User: What surface of the target does this antibody Fv cover?

Model: The target is a NIPSNAP domain-containing protein from Aquiluna, and the binder covers a patch of helices, strands and loops that mixes acidic and hydrophobic side chains. All structures and binding outcomes here are computed, not measured.

User: The target sequence is: MRTFQLRRYDIAEGKMPEFTAWLDQTLIPVRKQFGFQIEFRLIETKANRFIWCVSLPGDEAEFLKVQDAYAASAERAAAFESFPECIESSEIGFVEALDLSK

The starting binder is: VH: EVQLVESGGGLVQPGGSLRLSCAASGFTLSRYAMHWVRQAPGKGLEWVASITRRGKKTYYADSVKGRFTISADTSKNTAYLQMNSLRAEDTAVYYCARDKYVGLFFSTPAYWGQGTLVTVSS VL: DIQMTQSPSSLSASVGDRVTITCRASQSRYISLAWYQQKPGKAPKLLIYSGILLQSGVPSRFSGSRSGTDFTLTISSLQPEDFATYYCQQSSNSRMTFGQGTKVEIK

Structure prediction before any mutation:
Amino acid sequence: MRTFQLRRYDIAEGKMPEFTAWLDQTLIPVRKQFGFQIEFRLIETKANRFIWCVSLPGDEAEFLKVQDAYAASAERAAAFESFPECIESSEIGFVEALDLSK
Amino acid sequence: EVQLVESGGGLVQPGGSLRLSCAASGFTLSRYAMHWVRQAPGKGLEWVASITRRGKKTYYADSVKGRFTISADTSKNTAYLQMNSLRAEDTAVYYCARDKYVGLFFSTPAYWGQGTLVTVSS
Amino acid sequence: DIQMTQSPSSLSASVGDRVTITCRASQSRYISLAWYQQKPGKAPKLLIYSGILLQSGVPSRFSGSRSGTDFTLTISSLQPEDFATYYCQQSSNSRMTFGQGTKVEIK
């Protein structure tokens, strides 16, 4: 069983290249260190919106415990020292993955 | 040890101004989101304003937008709330608080000062 | 903005009782939800964060749970020091709201 969290960000005008570079080079390695799997990353071009999904094994309570350890970690704090300060708003929620084999 | 000490409260007439200070120790203020939350006598908690890490984005409750300004001075490790055009309904204890995490997003005001009282009356 | 409807507004209970306080969010989106205890003349104290996680130093008789937009704070065995007002608080979209509070009186 895996728990999936969808994350949607409105990115400041002109900042998408900086954000995606920081995310890929700096933050995603820390997420992977804590066991997060990155399911996908998408740009919604017309809305200048970044959409991505992360997952962990186990249920939602287990996900929240690992997320807490990650959020409190020195590694995450260090990653955010270079964050480009470009997220204007966010919408984050747990989602259920559906089988697309049909 | 994380500590927050508010100061600058007092009695002020309607239309007046005050600046509240929130002196931080035990952590680097600029790495965290900081919040002001107020509580009118006998009432519940009301969020007032927040400032993101590095002080680049500010957010305000509709009731104070345009009258209050949150800011931070990294060299003094201090956050501020400039309150202009004060009204009787702004009378409250004002708390500053630090977010729980080194933060991209607001999540949880976790560490609170003891508050400073602002009274707006003639 | 997301509104938090907290219930009940007050309650009386005996030492040892199980006490349940509920907050309902006006929207079904992700909410970073916390529970606070406030005693008269004091700043709020964080009890529960992320809906379910116990803050360090908080007794294990406090717990949080959630089902959709319904969030619950439970005190499994009420103690005399638990007389206080309890608030839920949500964060989303770079804004915050608090519930109206629940006053817990010990009989």
């Amino acid at each position: 069983m895996r728990t999936f969290q969808l994350r949607r960000y409105d990115i400041a005008e002109g900042k998408m290249p900086e954000f995606t570079a920081w995310l890929d080079q700096t933050l995603i390695p820390v997420r992977k260190q804590f066991g997060f799997q990155i399911e996908f990353r998408l740009i919604e071009t017309k809305a200048n919106r970044f959409i991505w999904c992360v997952s962990l094994p186990g249920d939602e309570a287990e996900f929240l415990k690992v997320q807490d350890a990650y959020a409190a970690s020195a590694e995450r704090a260090a990653a955010f020292e270079s964050f480009p300060e470009c997220i204007e708003s966010s919408e984050i929620g747990f989602v259920e993955a559906l089988d697309l084999s049909k | 040890e994380v500590q927050l000490v508010e100061s600058g409260g007092g009695l002020v007439q309607p239309g007046g101004s005050l600046r509240l200070s929130c002196a931080a120790s035990g952590f680097t203020l600029s790495r965290y989101a900081m919040h002001w939350v107020r509580q009118a006598p006998g009432k519940g908690l009301e969020w007032v304003a927040s400032i993101t890490r590095r002080g680049k984005k500010t957010y305000y409750a509709d009731s104070v937008k345009g009258r209050f300004t949150i800011s931070a001075d990294t060299s003094k490790n201090t956050a501020y709330l400039q309150m202009n055009s004060l009204r009787a309904e702004d009378t409250a204890v004002y708390y500053c608080a630090r977010d729980k995490y080194v933060g991209l997003f607001f999540s949880t005001p976790a560490y609170w000062g003891q508050g400073t009282l602002v009274t707006v009356s003639s | 903005d997301i509104q938090m409807t907290q219930s009940p507004s007050s309650l009386s209970a005996s030492v040892g009782d199980r006490v349940t306080i509920t907050c309902r969010a006006s929207q079904s989106r992700y909410i970073s939800l916390a529970w606070y205890q406030q005693k008269p003349g004091k700043a709020p104290k964080l009890l529960i964060y992320s809906g379910i996680l116990l803050q360090s130093g908080v007794p294990s008789r406090f717990s949080g749970s959630r089902s959709g937009t319904d969030f619950t704070l439970t005190i499994s065995s009420l103690q005399p020091e638990d007389f206080a007002t309890y608030y839920c608080q949500q964060s989303s979209n770079s804004r915050m709201t608090f519930g109206q509070g629940t006053k817990v009186e010990i009989k």

Numbering runs sequentially along each chain. Binder residues are marked heavy or light, and unmarked ones are the target's. Does light Arg29Asp weaken or strengthen the grip?

Model: It greatly weakens the predicted grip. Light Arg29, in CDR-L1, forms a salt bridge with Glu91, and the variant has no reliable pose. Aspartate probably turns that attraction into repulsion.

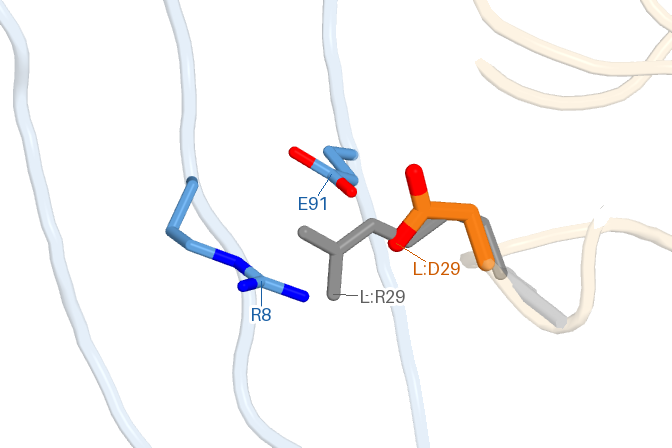
Light Arg29Asp laid onto the earlier pose near Arg8 and Glu91, with the old side chain gray, the new one orange and target residues blue. Only one of the repeated predictions is pictured each time, with dashes for its possible hydrogen bonds; a bond that most other predictions lack is treated as absent in the text.

User: Does light Leu53His + light Ser94Asn improve recognition?

Model: No, predicted recognition is far worse. Light Leu53, in CDR-L2, rests against Leu64 and Asp68, while light Ser94, in CDR-L3, makes no consistent contact. Polar histidine may suit Leu64 poorly, but the pose is uncertain and neither mutation is isolated.

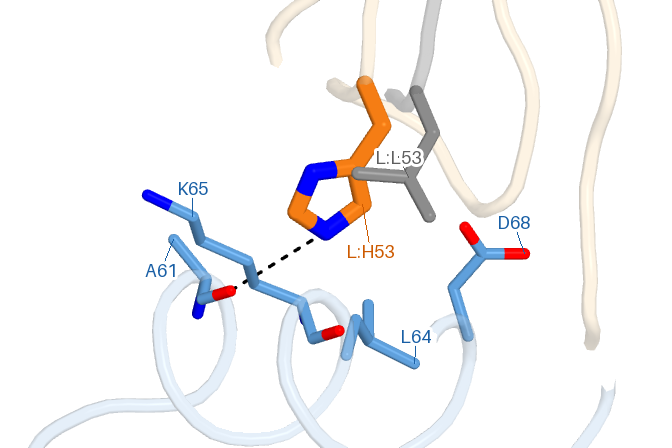
Light Leu53His near Ala61, Leu64, Lys65 and Asp68.

User: Does heavy Arg53Lys + light Leu53Ile retain less affinity than the working design?

Model: Yes, much less is predicted. Heavy Arg53, in CDR-H2, lies against Phe80, hydrogen-bonds to its backbone and pairs with Glu85. Lysine keeps the charge without the flat guanidinium group, and isoleucine reshapes the side chain beside Leu64. Either could matter, as no dependable pose emerges.

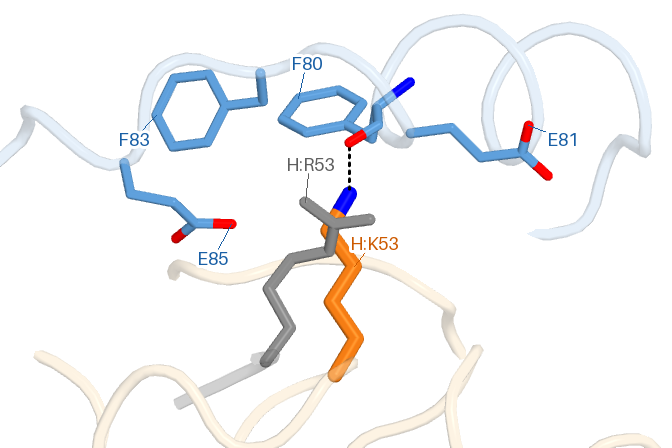
Heavy Arg53Lys near Phe80, Glu81, Phe83 and Glu85.

User: Rate light Ser50Gly for affinity.

Model: Negative, in the prediction. Both residues only graze Leu64 from CDR-L2, so local contacts explain little. Elsewhere, heavy Leu104 loses its packing against Phe80.

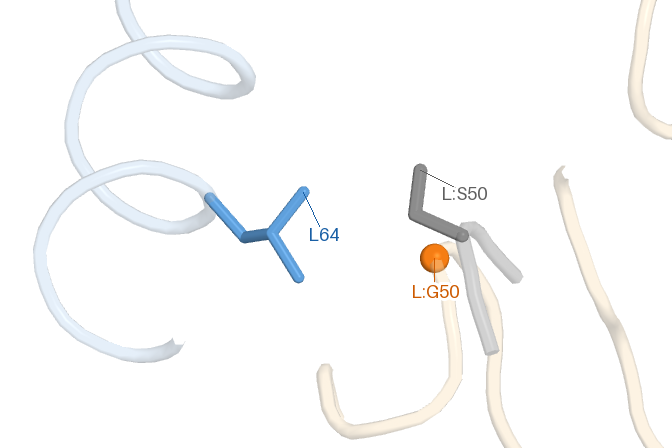
Light Ser50Gly beside Leu64.

User: What's the binding verdict on heavy Arg31Asn + heavy Arg54Asn?

Model: No real predicted change, so the starting binder remains the working design. Heavy Arg31, in CDR-H1, gives up a salt bridge to Glu81, and heavy Arg54, in CDR-H2, one to Glu85. Only a faint touch on Glu85 remains, suggesting these bridges add little here.

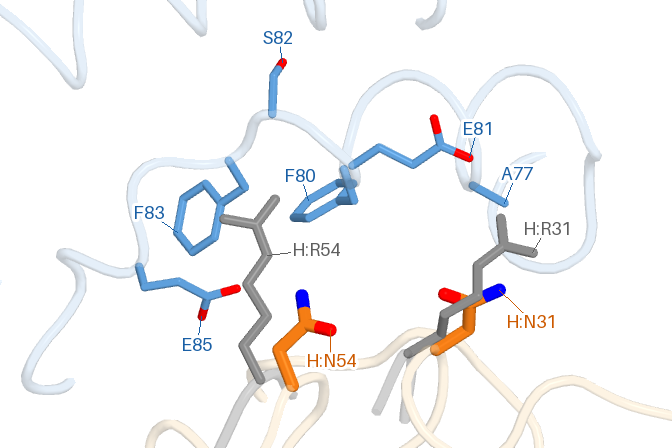
Heavy Arg31Asn + heavy Arg54Asn near Phe80, Glu81 and Glu85.

User: Does heavy Lys57Tyr loosen or tighten the grip?

Model: It tightens the modelled grip and joins the working design. The CDR-H2 lysine hardly reaches Glu88, whereas tyrosine lies against Ile87 and Glu88 and hydrogen-bonds to the Glu85 backbone. Heavy Tyr59 also gains a hydrogen bond to the Glu88 backbone. The ring probably supplies a packing surface that lysine lacks.

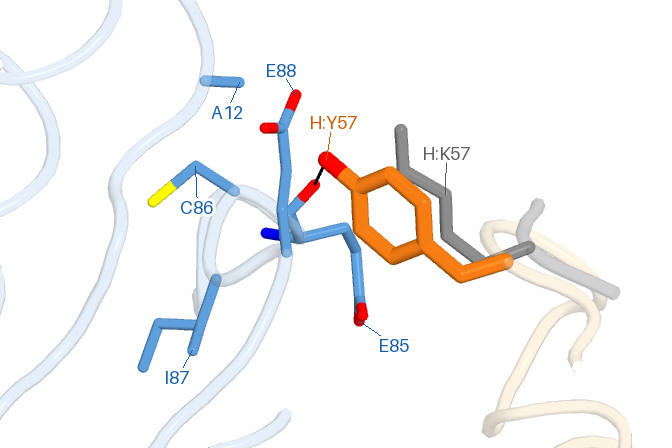
Heavy Lys57Tyr near Glu85, Ile87 and Glu88.

User: Does heavy Tyr101Trp confer better recognition?

Model: No, computed recognition falls sharply. This CDR-H3 tyrosine hydrogen-bonds to Asp68 and sits against Ala71. Tryptophan touches both but loses the bond, suggesting that bulk cannot replace the hydroxyl.

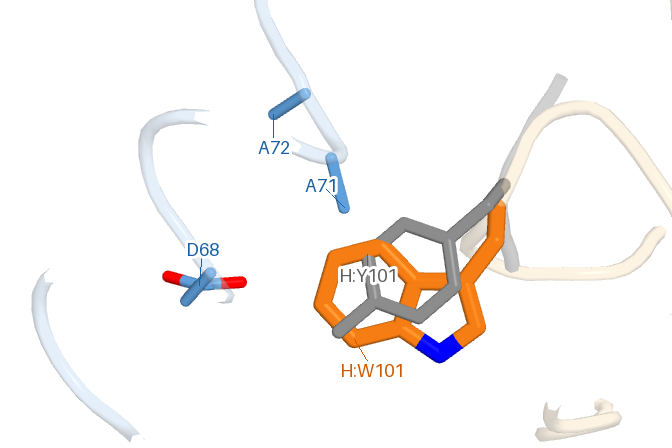
Heavy Tyr101Trp near Asp68, Ala71 and Ala72.

User: Does light Ile52Val leave less affinity?

Model: Yes, less is expected. Isoleucine in CDR-L2 nestles against Ala61 and Leu64, while valine, a carbon shorter, only brushes Leu64. Heavy Arg54 and heavy Tyr57 also lose hydrogen bonds to the target's backbone. Added packing by light Ser50 and heavy Phe105 apparently cannot compensate.

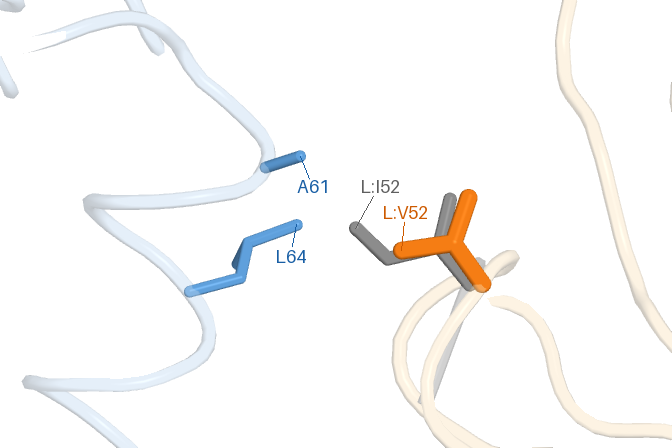
Light Ile52Val beside Ala61 and Leu64.

User: How does heavy Arg53Leu + light Leu53Phe rate?

Model: Strongly negative, as modelled. Neither new residue keeps a stable contact, so these positions let go of Phe80, Glu85, Leu64 and Asp68. Heavy Leu104 also leaves Phe83. Leucine cannot replace arginine's polar bonds, and phenylalanine may fit poorly, but their effects cannot be separated.

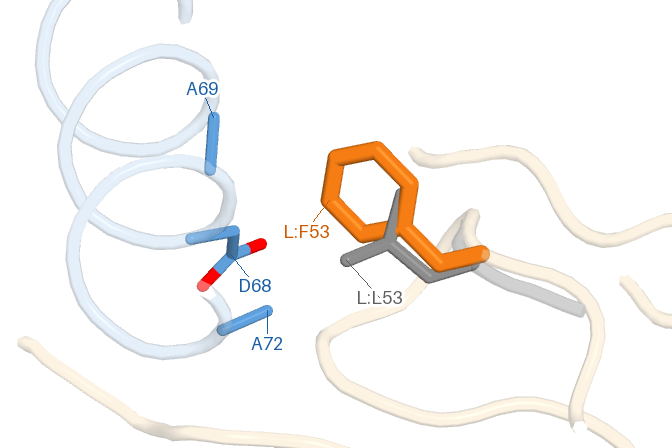
Light Leu53Phe near Asp68, Ala69 and Ala72, with the old binder laid onto the new pose.

User: What's the verdict on heavy Gly103Asp?

Model: Much weaker predicted binding. This CDR-H3 glycine skims Arg76 and Phe80. Aspartate gains a salt bridge to Arg76, but heavy Val102 loses its backbone hydrogen bond to that residue, and heavy Leu104 leaves Phe83. The loop may need glycine's small size or flexibility.

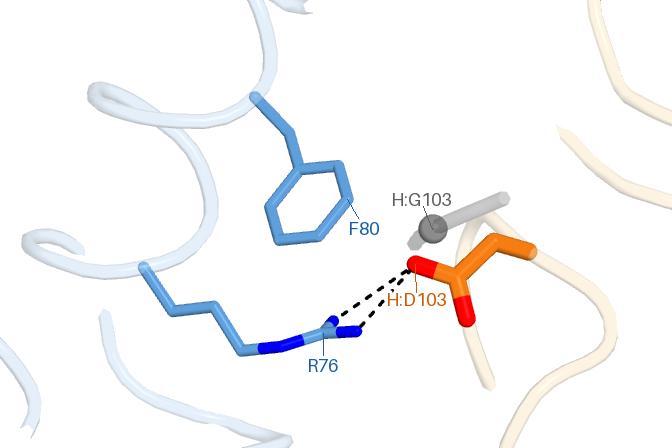
Heavy Gly103Asp beside Arg76 and Phe80.

User: Does heavy Arg54Gly + heavy Tyr57Asn weaken or strengthen the grip?

Model: It weakens the computed grip. The arginine's bonds to Glu81 and Glu85 disappear, as do the tyrosine's contacts and heavy Tyr59's hydrogen bond. Since heavy Arg54 was replaceable earlier, losing the ring may matter more, though this pair cannot establish that.

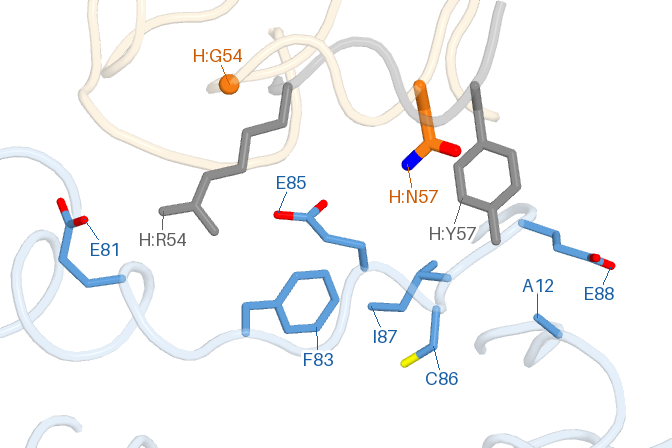
Heavy Arg54Gly + heavy Tyr57Asn near Glu81, Glu85, Ile87 and Glu88.

User: Is recognition improved by heavy Tyr57Phe + heavy Tyr101Lys?

Model: No, it is predicted to be far worse, with no trustworthy pose. Both mutations remove hydroxyls from tyrosines that hydrogen-bond, to the Glu85 backbone and Asp68 respectively. Lysine could pair with Asp68 but lacks the ring. Either change could be responsible.

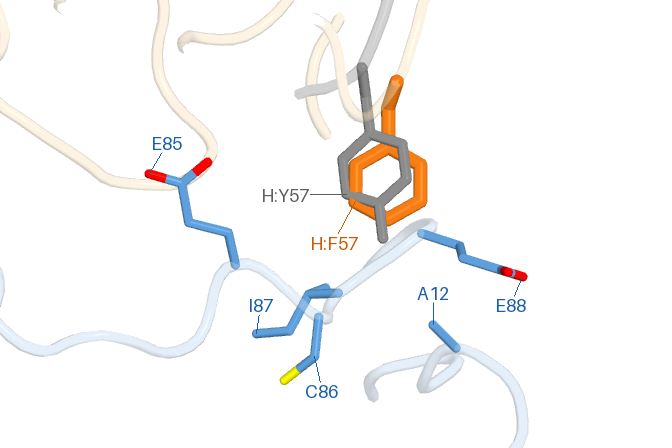
Heavy Tyr57Phe near Glu85, Ile87 and Glu88.

User: Does heavy Tyr101Ala retain less affinity than the working design?

Model: Yes, far less is expected, and the pose is unresolved. Alanine offers neither a hydroxyl for Asp68 nor a ring for Ala71. Together with the tryptophan result, this suggests a specific need for tyrosine.

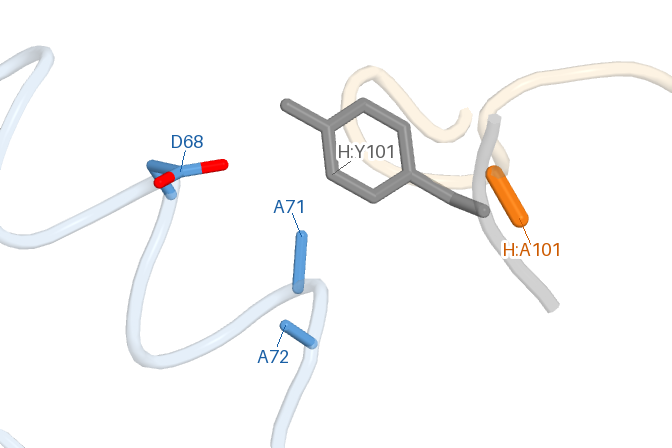
Heavy Tyr101Ala laid onto the earlier pose near Asp68, Ala71 and Ala72.

User: Rate heavy Val102Pro.

Model: Positive for predicted affinity, and it is carried forward. Proline keeps the backbone hydrogen bond to Arg76, though valine's contact with Ala77 goes. Heavy Tyr101 now packs against Asp68, while heavy Tyr57 loses its bond to Glu85. The contacts hardly explain the gain; proline may stiffen CDR-H3 in a suitable shape.

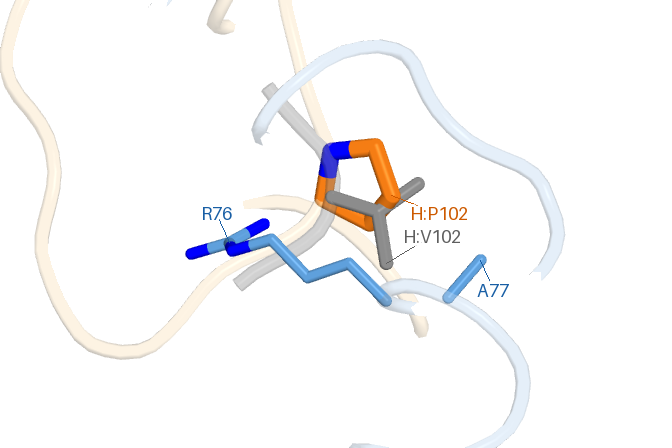
Heavy Val102Pro beside Arg76 and Ala77.

User: And the verdict on heavy Leu104Pro + light Ile31Tyr?

Model: Stronger predicted binding, so both are kept. In CDR-H3, proline retains leucine's contacts with Phe80 and Phe83 but not Ile87. In CDR-L1, tyrosine reaches Ile92 where isoleucine had no lasting contact, while light Tyr30 leaves Gly93. Loop stiffening, new hydrophobic packing or both could account for it.

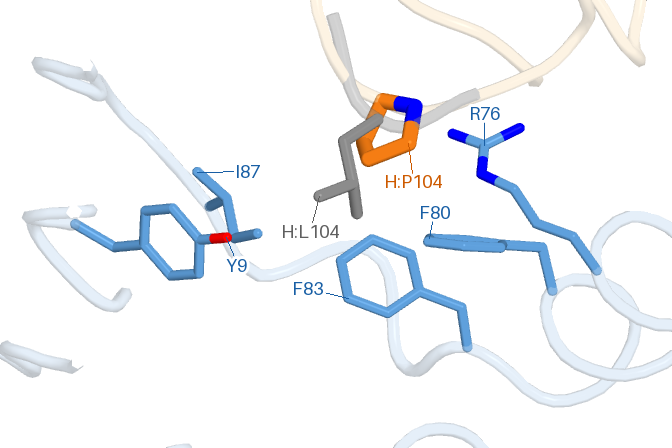
Heavy Leu104Pro near Phe80, Phe83 and Ile87.

User: Which design is best overall?

Model: The one carrying heavy Lys57Tyr + heavy Val102Pro + heavy Leu104Pro + light Ile31Tyr. It is predicted to bind far better than the starting binder, with a confidently modelled interface.

Its sequence is: VH: EVQLVESGGGLVQPGGSLRLSCAASGFTLSRYAMHWVRQAPGKGLEWVASITRRGKYTYYADSVKGRFTISADTSKNTAYLQMNSLRAEDTAVYYCARDKYPGPFFSTPAYWGQGTLVTVSS VL: DIQMTQSPSSLSASVGDRVTITCRASQSRYYSLAWYQQKPGKAPKLLIYSGILLQSGVPSRFSGSRSGTDFTLTISSLQPEDFATYYCQQSSNSRMTFGQGTKVEIK

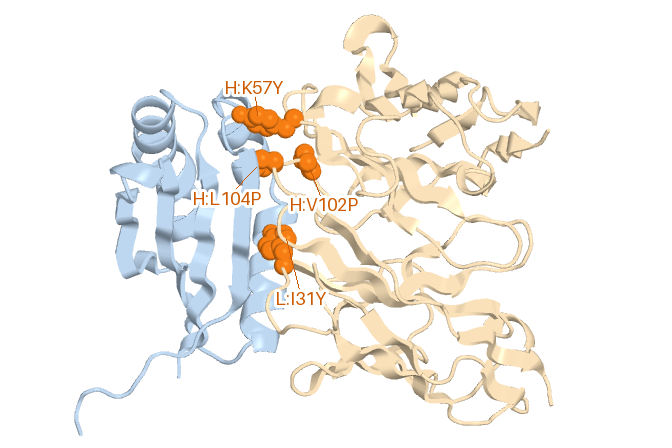
The final complex, with the target pale blue, the binder pale orange and side chains that differ from the start as orange spheres.

User: What does this target want from a binder?

Model: The predictions favor tyrosine at heavy 101 for Asp68, arginine at light 29 for Glu91, and isoleucine at light 52 for Ala61 and Leu64. Heavy Arg53 and light Leu53 look worth keeping, though both were only changed in pairs.

They also favor rings along the target's hydrophobic residues: heavy Tyr57 on Ile87, heavy Phe105 on Tyr9 and Ile87, and possibly light Tyr31 on Ile92. CDR-H3 does best with proline at heavy 102 and glycine at heavy 103, with proline at heavy 104 supported only alongside light Tyr31.

They disfavor an acid facing Glu91, trimming light 50 or 52, and replacing heavy Tyr101. Salt bridges alone are a poor guide: those of heavy Arg31 and heavy Arg54 appear dispensable in the starting binder, and the one from heavy Asp103 comes with much weaker predicted binding.